A nanobody against a Thermoactinomycetaceae oxidoreductase domain

The starting design was a 118-residue nanobody, modelled with all three CDR loops resting on an oxidoreductase molybdopterin binding domain-containing protein from Thermoactinomycetaceae. Every structure and effect described here was computed, and none was measured.

Target sequence: MGDDEMIIQIKGDTNFTINIDPGVWIFDERRFPIEPNSLGMALRPFLLNAEPKEDVHTALIHRRDGEKISLSYEEILDSYLCFAIDGKPLSEKQGGPALLYLRNQDHDQPIDSIQTIEMISS

Starting design: EVQLVESGGGLVQPGRSLTLSCAASGFTVDDYFMGWYRQAPGKQRELVAAIGSSFSNAADSVKGRFTISRDNAKNSIYLQMNSLRPEDTALYYCARIVNPDYEDSNVWGQGTQVTVSS

In silico complex, binder last:
Amino acid sequence: MGDDEMIIQIKGDTNFTINIDPGVWIFDERRFPIEPNSLGMALRPFLLNAEPKEDVHTALIHRRDGEKISLSYEEILDSYLCFAIDGKPLSEKQGGPALLYLRNQDHDQPIDSIQTIEMISS
Amino acid sequence: EVQLVESGGGLVQPGRSLTLSCAASGFTVDDYFMGWYRQAPGKQRELVAAIGSSFSNAADSVKGRFTISRDNAKNSIYLQMNSLRPEDTALYYCARIVNPDYEDSNVWGQGTQVTVSS
């Protein structure tokens, strides 16, 4: 366990809080290639490990600068995180520790600088 | 020019230890996922240890016996291999890892031979 680990936390209206460390995903067999020389990880297994309550329908992404971005539960369940580009882990300046891409959209701009994914049943 | 040069291989008896070294040039090892792979005769090359910004890990088959480390001042990575067994006999490669499953994208050294036999 390193003191400088960049962690994304999943919490909120869930039975468990899950801490994600994308830096360990180089050994995770579920990783997949995205665009040349980048690696991704589907977010669904990690979200489900937090056991969201049945009435969760929104995910609120907390970025490091304080911005909050609202996504539907379905959008984030089908999303993925890019955690390595050209063999490099993502630094804070590169929007690390991971870039969130929504699967079913023509988005040129991933959500970066993610600190917390808050599951909300509102 | 990007280069990786391995050293430290040799013939050792079972139960003994070796340290492999990999000197990198043309890039900073701290900026990349780096790793050690091995390839035994007639087998596919396999990742045995990797190191990133703040973590390191080893494959289950060598966990507890092999440790990867990094020395940023020497721009080098190392593989400490303890309690060596005959099945550890292989050509060991240093790599700058882009995709562990598509090795043509990685940067490779030439390899250093480790032979474990009594």

Residues were numbered sequentially along each chain, without an antibody scheme. In CDR1, Phe33 lay against target Ile26, Ala84, Lys88 and Pro89 and shared a main-chain hydrogen bond with Gly87, while binder Tyr32 covered target Gly87 and Lys88. Framework Leu47 and CDR2 residues Ala50 and Asn57 gathered around target Phe27, and binder Phe55 met target Gly23, Val24 and Ile26. In CDR3, Ile97 through Pro100 spanned target Ile26, Arg31, Asn37, Leu39 and Gly87, and binder Asp101 formed a salt bridge with Arg31.

1. The A58Y mutant's predicted grip on the target was looser than that of the starting design. Ala58 in CDR2 had only grazed target Phe27, and with tyrosine there the binder could not be placed reliably. A large ring may have crowded this edge of the interface, and the starting sequence remained the working design.

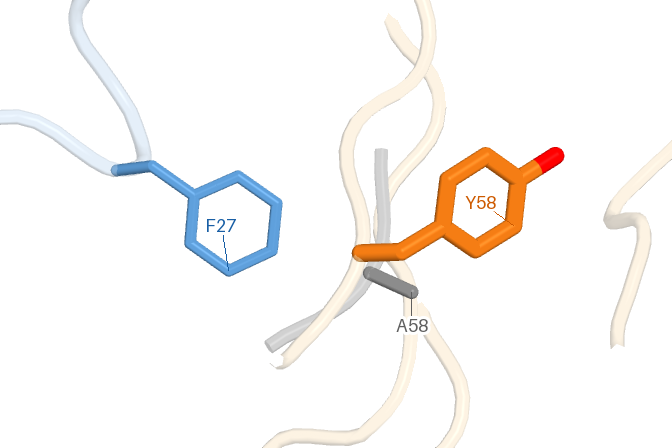
The A58Y swap beside target Phe27, with the old side chain in gray, the new one in orange and the target in blue. Only one of the repeated predictions is pictured each time, with dashes for its possible hydrogen bonds; the text follows the consensus of the predictions, so the two can differ.

2. The form carrying Y32S and A58F was predicted to grip the target less tightly. Serine removed the CDR1 ring that had covered target Gly87 and Lys88, while phenylalanine added bulk near target Phe27. The resulting pose was uncertain, and either swap could have been responsible.

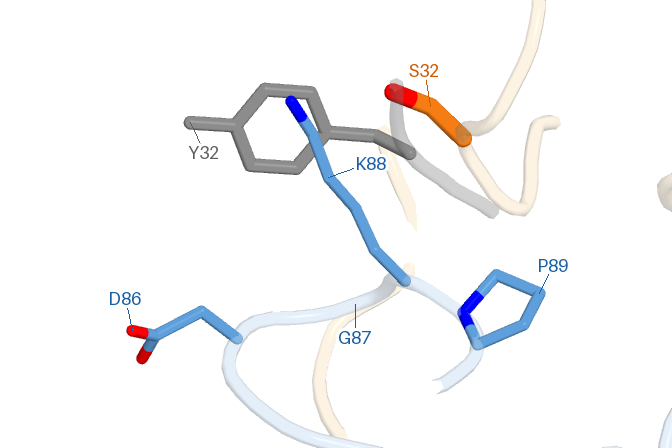
The Y32S swap with target Asp86, Gly87, Lys88 and Pro89.

3. Introduced into the working design, D31M and V98Q impaired predicted binding. Binder Asp31 had skimmed target Gly87, Lys88 and Pro89, and binder Val98 had rested on Asn37 and Gly87. No dependable new contacts emerged. Losing an acid near the lysine or replacing compact valine with a longer, polar side chain might each have hurt.

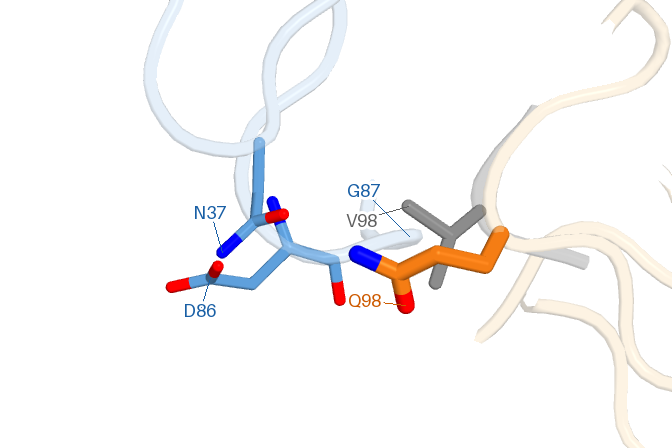
The V98Q swap with target Asn37, Asp86 and Gly87.

4. The P100L mutant's computed grip was looser than before. Pro100 in CDR3 had sat against target Ile26 and Arg31, whereas the leucine mutant had no well-defined position. Since leucine is also nonpolar, proline's compact shape or its restraint of the backbone probably mattered.

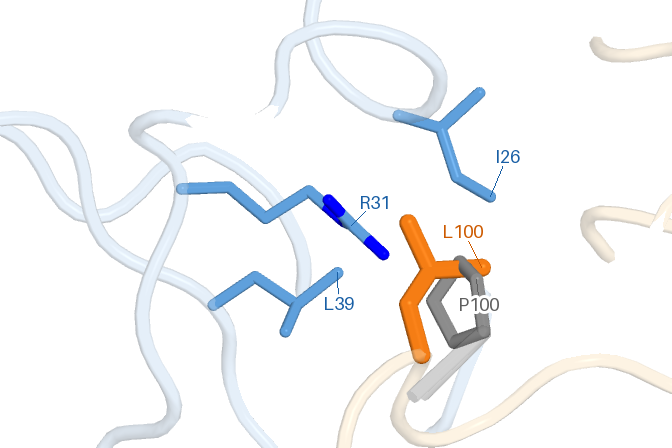
The P100L swap with target Ile26, Arg31 and Leu39.

5. The D31N form was expected to hold the target less tightly. This CDR1 swap preserved size but removed a negative charge near target Lys88. An electrostatic contribution was therefore plausible, although the original contact was faint and the mutant's placement too doubtful to confirm it.

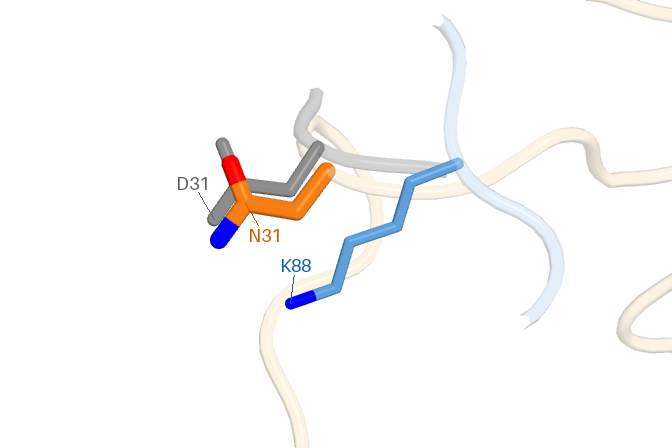
The D31N swap beside target Lys88.

6. Placed in the working design, A50Y weakened modelled binding. The methyl group of Ala50 in CDR2 already reached target Phe27, so there was probably little room for a phenol ring. The mutant gave no trustworthy bound arrangement.

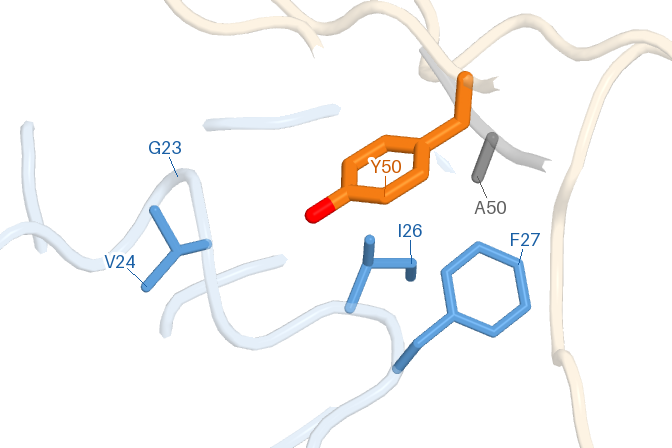
The A50Y swap with target Gly23, Val24, Ile26 and Phe27.

7. The P100M mutant's predicted hold was looser than the working design's. Whether methionine could retain proline's contacts with target Ile26 and Arg31 was unresolved. As with leucine, the result suggested that a flexible hydrophobic chain was a poor substitute for the ring.

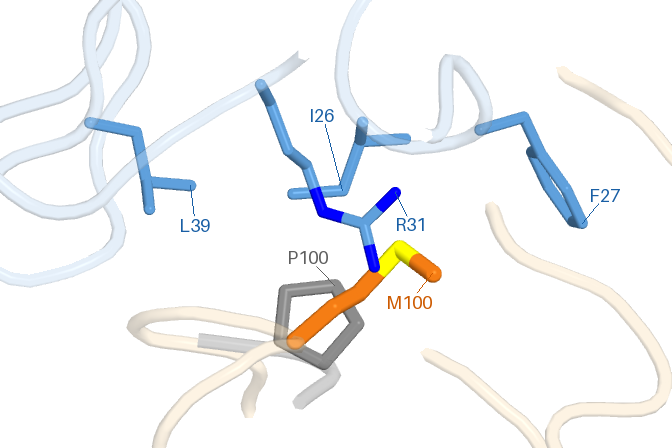
The P100M swap, laid onto the earlier design's pose, with target Ile26, Phe27, Arg31 and Leu39.

8. The S105A form was computed to grip the target less tightly. Ser105 in CDR3 had made no consistent contact with the target, and the alanine mutant could not be positioned with confidence. The contacts did not explain this loss.

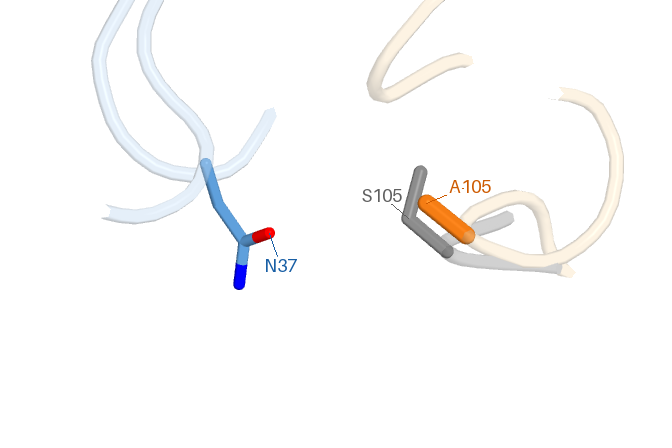
The S105A swap with target Asn37.

9. Swapped into the working design, N99M boosted predicted binding. Asn99 in CDR3 had met only target Leu39, whereas methionine also reached Pro33, Asn37 and Ser38, and binder Pro100 gained contact with Leu39. The longer, nonpolar chain apparently covered this partly hydrophobic patch more fully. N99M was carried forward.

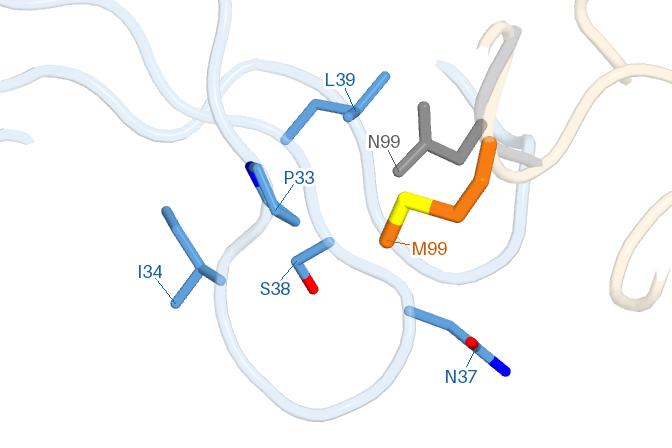
The N99M swap with target Pro33, Ile34, Asn37, Ser38 and Leu39.

10. The F33W mutant's modelled grip was far looser than that of the new working design. Binder Phe33 had nestled among target Gly23, Ile26, Ala84, Lys88 and Pro89, with its backbone bonded to Gly87. Tryptophan left the pose unsettled, suggesting that its indole was too large for this site.

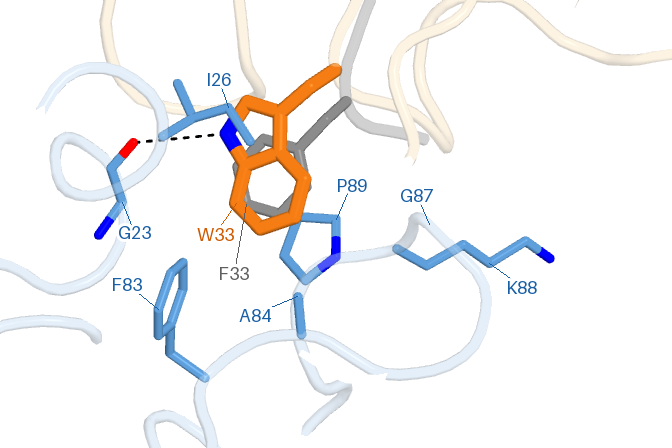
The F33W swap with target Gly23, Ile26, Ala84 and Gly87 to Pro89.

11. The A50W form was predicted to grip far less tightly. No reliable arrangement replaced the contact between binder Ala50 and target Phe27. Together with A50Y, this pointed to a space too narrow for an aromatic side chain.

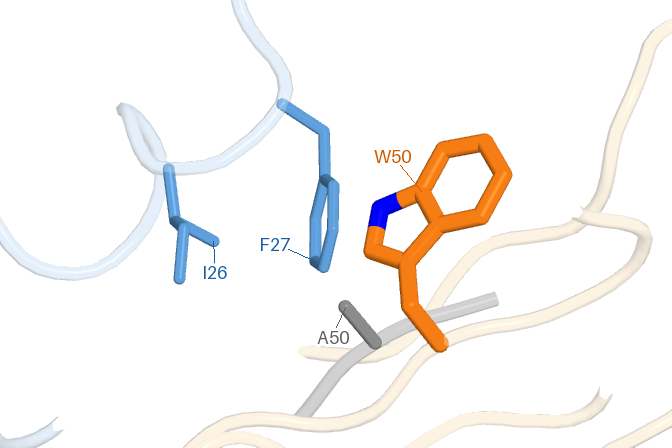
The A50W swap with target Ile26 and Phe27.

12. Made together in the working design, F33Y and M99N left predicted binding about the same. Tyr33 kept the phenylalanine's contacts and added a hydrogen bond to the backbone of target Phe83. Asn99 only brushed target Pro33 and Leu39, while binder Val98 and Pro100 lost contact with target Asp86 and Leu39, respectively. Because M99N undid an earlier gain, the tyrosine may have compensated. The working design kept Phe33 and Met99.

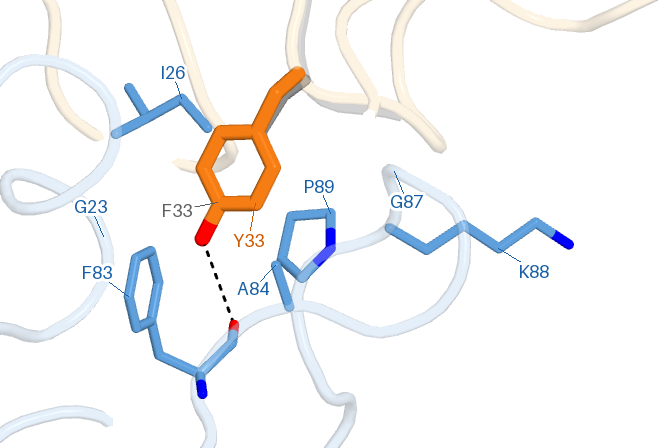
The F33Y swap with target Gly23, Ile26, Phe83, Ala84 and Gly87 to Pro89.

13. With A59V and P100Y, the mutant's expected grip was much looser. Ala59 in CDR2 had scarcely reached target Phe27, whereas binder Pro100 had engaged Ile26, Arg31 and Leu39. Earlier swaps made the loss of proline the likelier cause, but the new pose was uncertain and A59V was not tested alone.

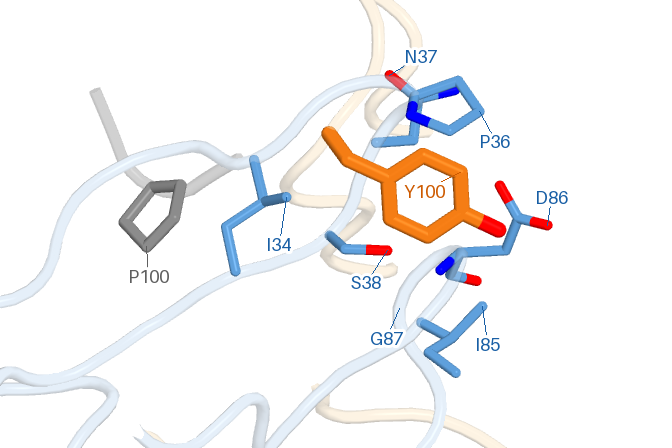
The P100Y swap, laid onto the earlier design's pose, with target Ile34, Pro36 to Ser38 and Ile85 to Gly87.

14. The form bearing I97V and S105D was computed to hold the target far less tightly. In CDR3, valine shortened a side chain that had leaned on target Ile26, and aspartate put a charge where serine had lightly touched target Asn37. No credible pose emerged, and the two effects could not be separated.

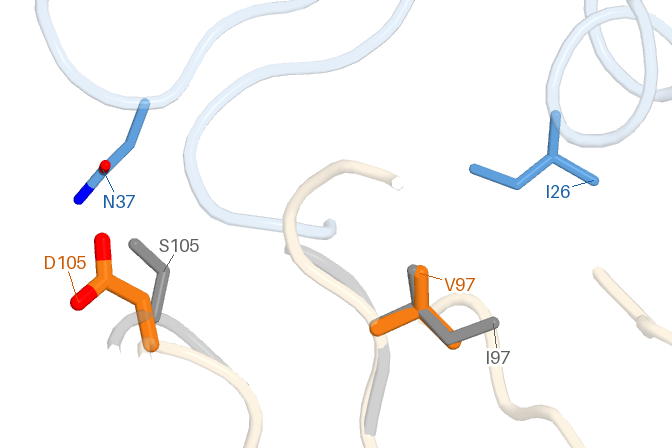
The I97V and S105D swaps, laid onto the earlier design's pose, with target Ile26 and Asn37.

15. Introduced into the working design, N57G and M99D strengthened predicted binding. Gly57 only grazed target Phe27, where asparagine had rested, and Asp99 kept just Leu39 of methionine's partners. Binder Phe55 gained contact with Phe27, while binder Ile97, Val98 and Pro100 lost target Ile26, Asp86 and Leu39, respectively. These contacts did not readily explain the gain. Glycine may have let CDR2 resettle, or aspartate may have suited the positive charge of nearby target Arg31. Neither swap was isolated, and both were carried forward.

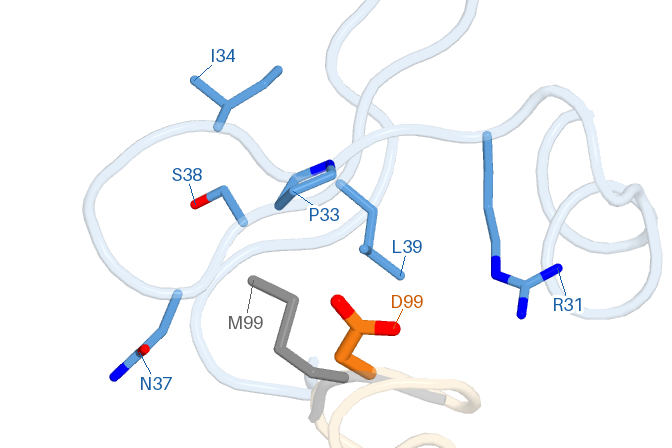
The M99D swap with target Arg31, Pro33, Ile34 and Asn37 to Leu39.

16. The F33W mutant of this working design had a far looser predicted grip. Tryptophan still touched target Gly23, Ile26 and Pro89, but lost Ala84, Lys88 and the main-chain hydrogen bond to Gly87. The larger ring seemed to hold CDR1 away from that target loop.

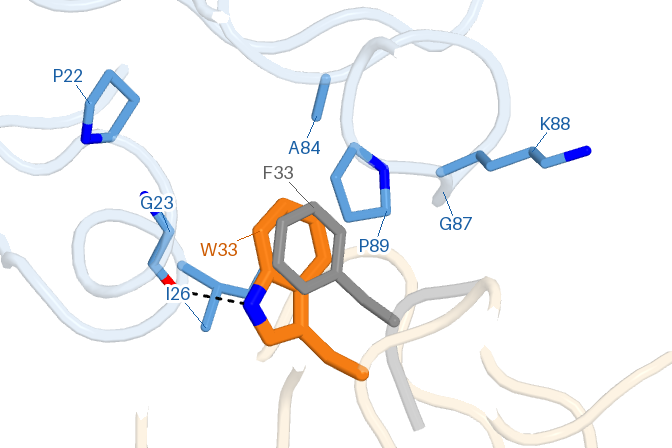
The F33W swap with target Pro22, Gly23, Ile26, Ala84 and Gly87 to Pro89.

17. The S53G form was predicted to grip the target more tightly. Ser53 in CDR2 had pressed on target Pro89, which glycine merely skimmed. With no added contact to account for the gain, relief of crowding or greater backbone freedom was a possible cause. The swap was retained.

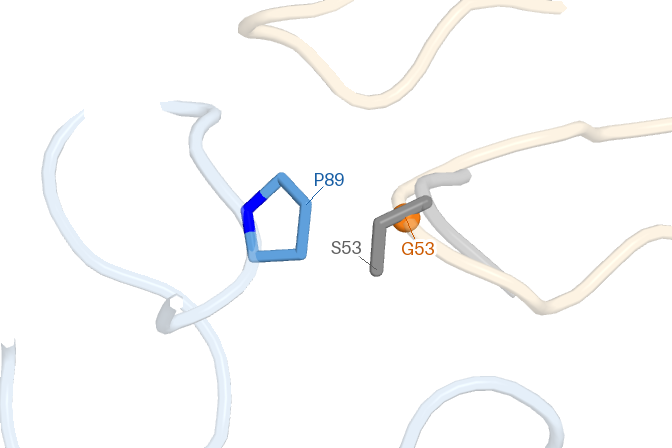
The S53G swap beside target Pro89.

The best design overall combined S53G, N57G and N99D, and its predicted binding was far better than that of the starting design.

Final design: EVQLVESGGGLVQPGRSLTLSCAASGFTVDDYFMGWYRQAPGKQRELVAAIGGSFSGAADSVKGRFTISRDNAKNSIYLQMNSLRPEDTALYYCARIVDPDYEDSNVWGQGTQVTVSS

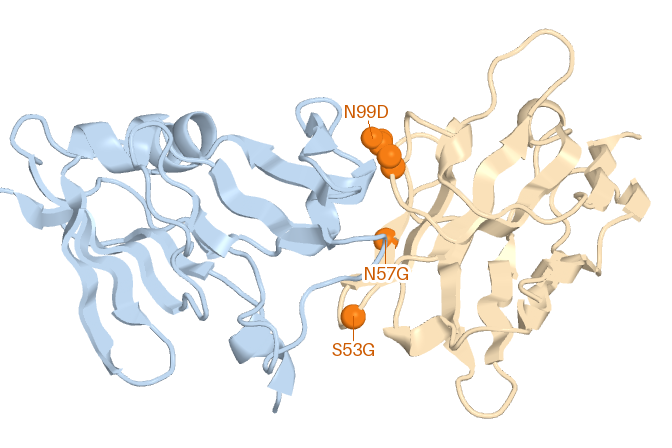
The final complex, with the target in pale blue, the binder in pale orange and the side chains that differ from the start as orange spheres.

The predictions favored an interface built around binder position 33, with a single aromatic ring among target Gly23, Ile26, Ala84, Lys88 and Pro89 and a backbone hydrogen bond to Gly87. Phenylalanine served, and tyrosine appeared acceptable. Beside it, the best design kept Tyr32 and acidic Asp31 near target Lys88. Around target Phe27, it paired nonpolar Leu47 and Phe55 with a small Ala50, and carried glycines at CDR2 positions 53 and 57.

In CDR3, the favored arrangement had Val98 on target Asn37, Pro100 on target Ile26 and Arg31, and Asp101 paired with that arginine. Position 99, against target Leu39, did well as methionine or, alongside Gly57, as aspartate. The predictions argued against tryptophan at 33, aromatic bulk at 50 or 58, removing the charge at 31, and replacing Pro100 or Ser105. Swaps at 32, 59, 97 and 98 fared poorly too, but were tested only in pairs, so their individual costs remained uncertain.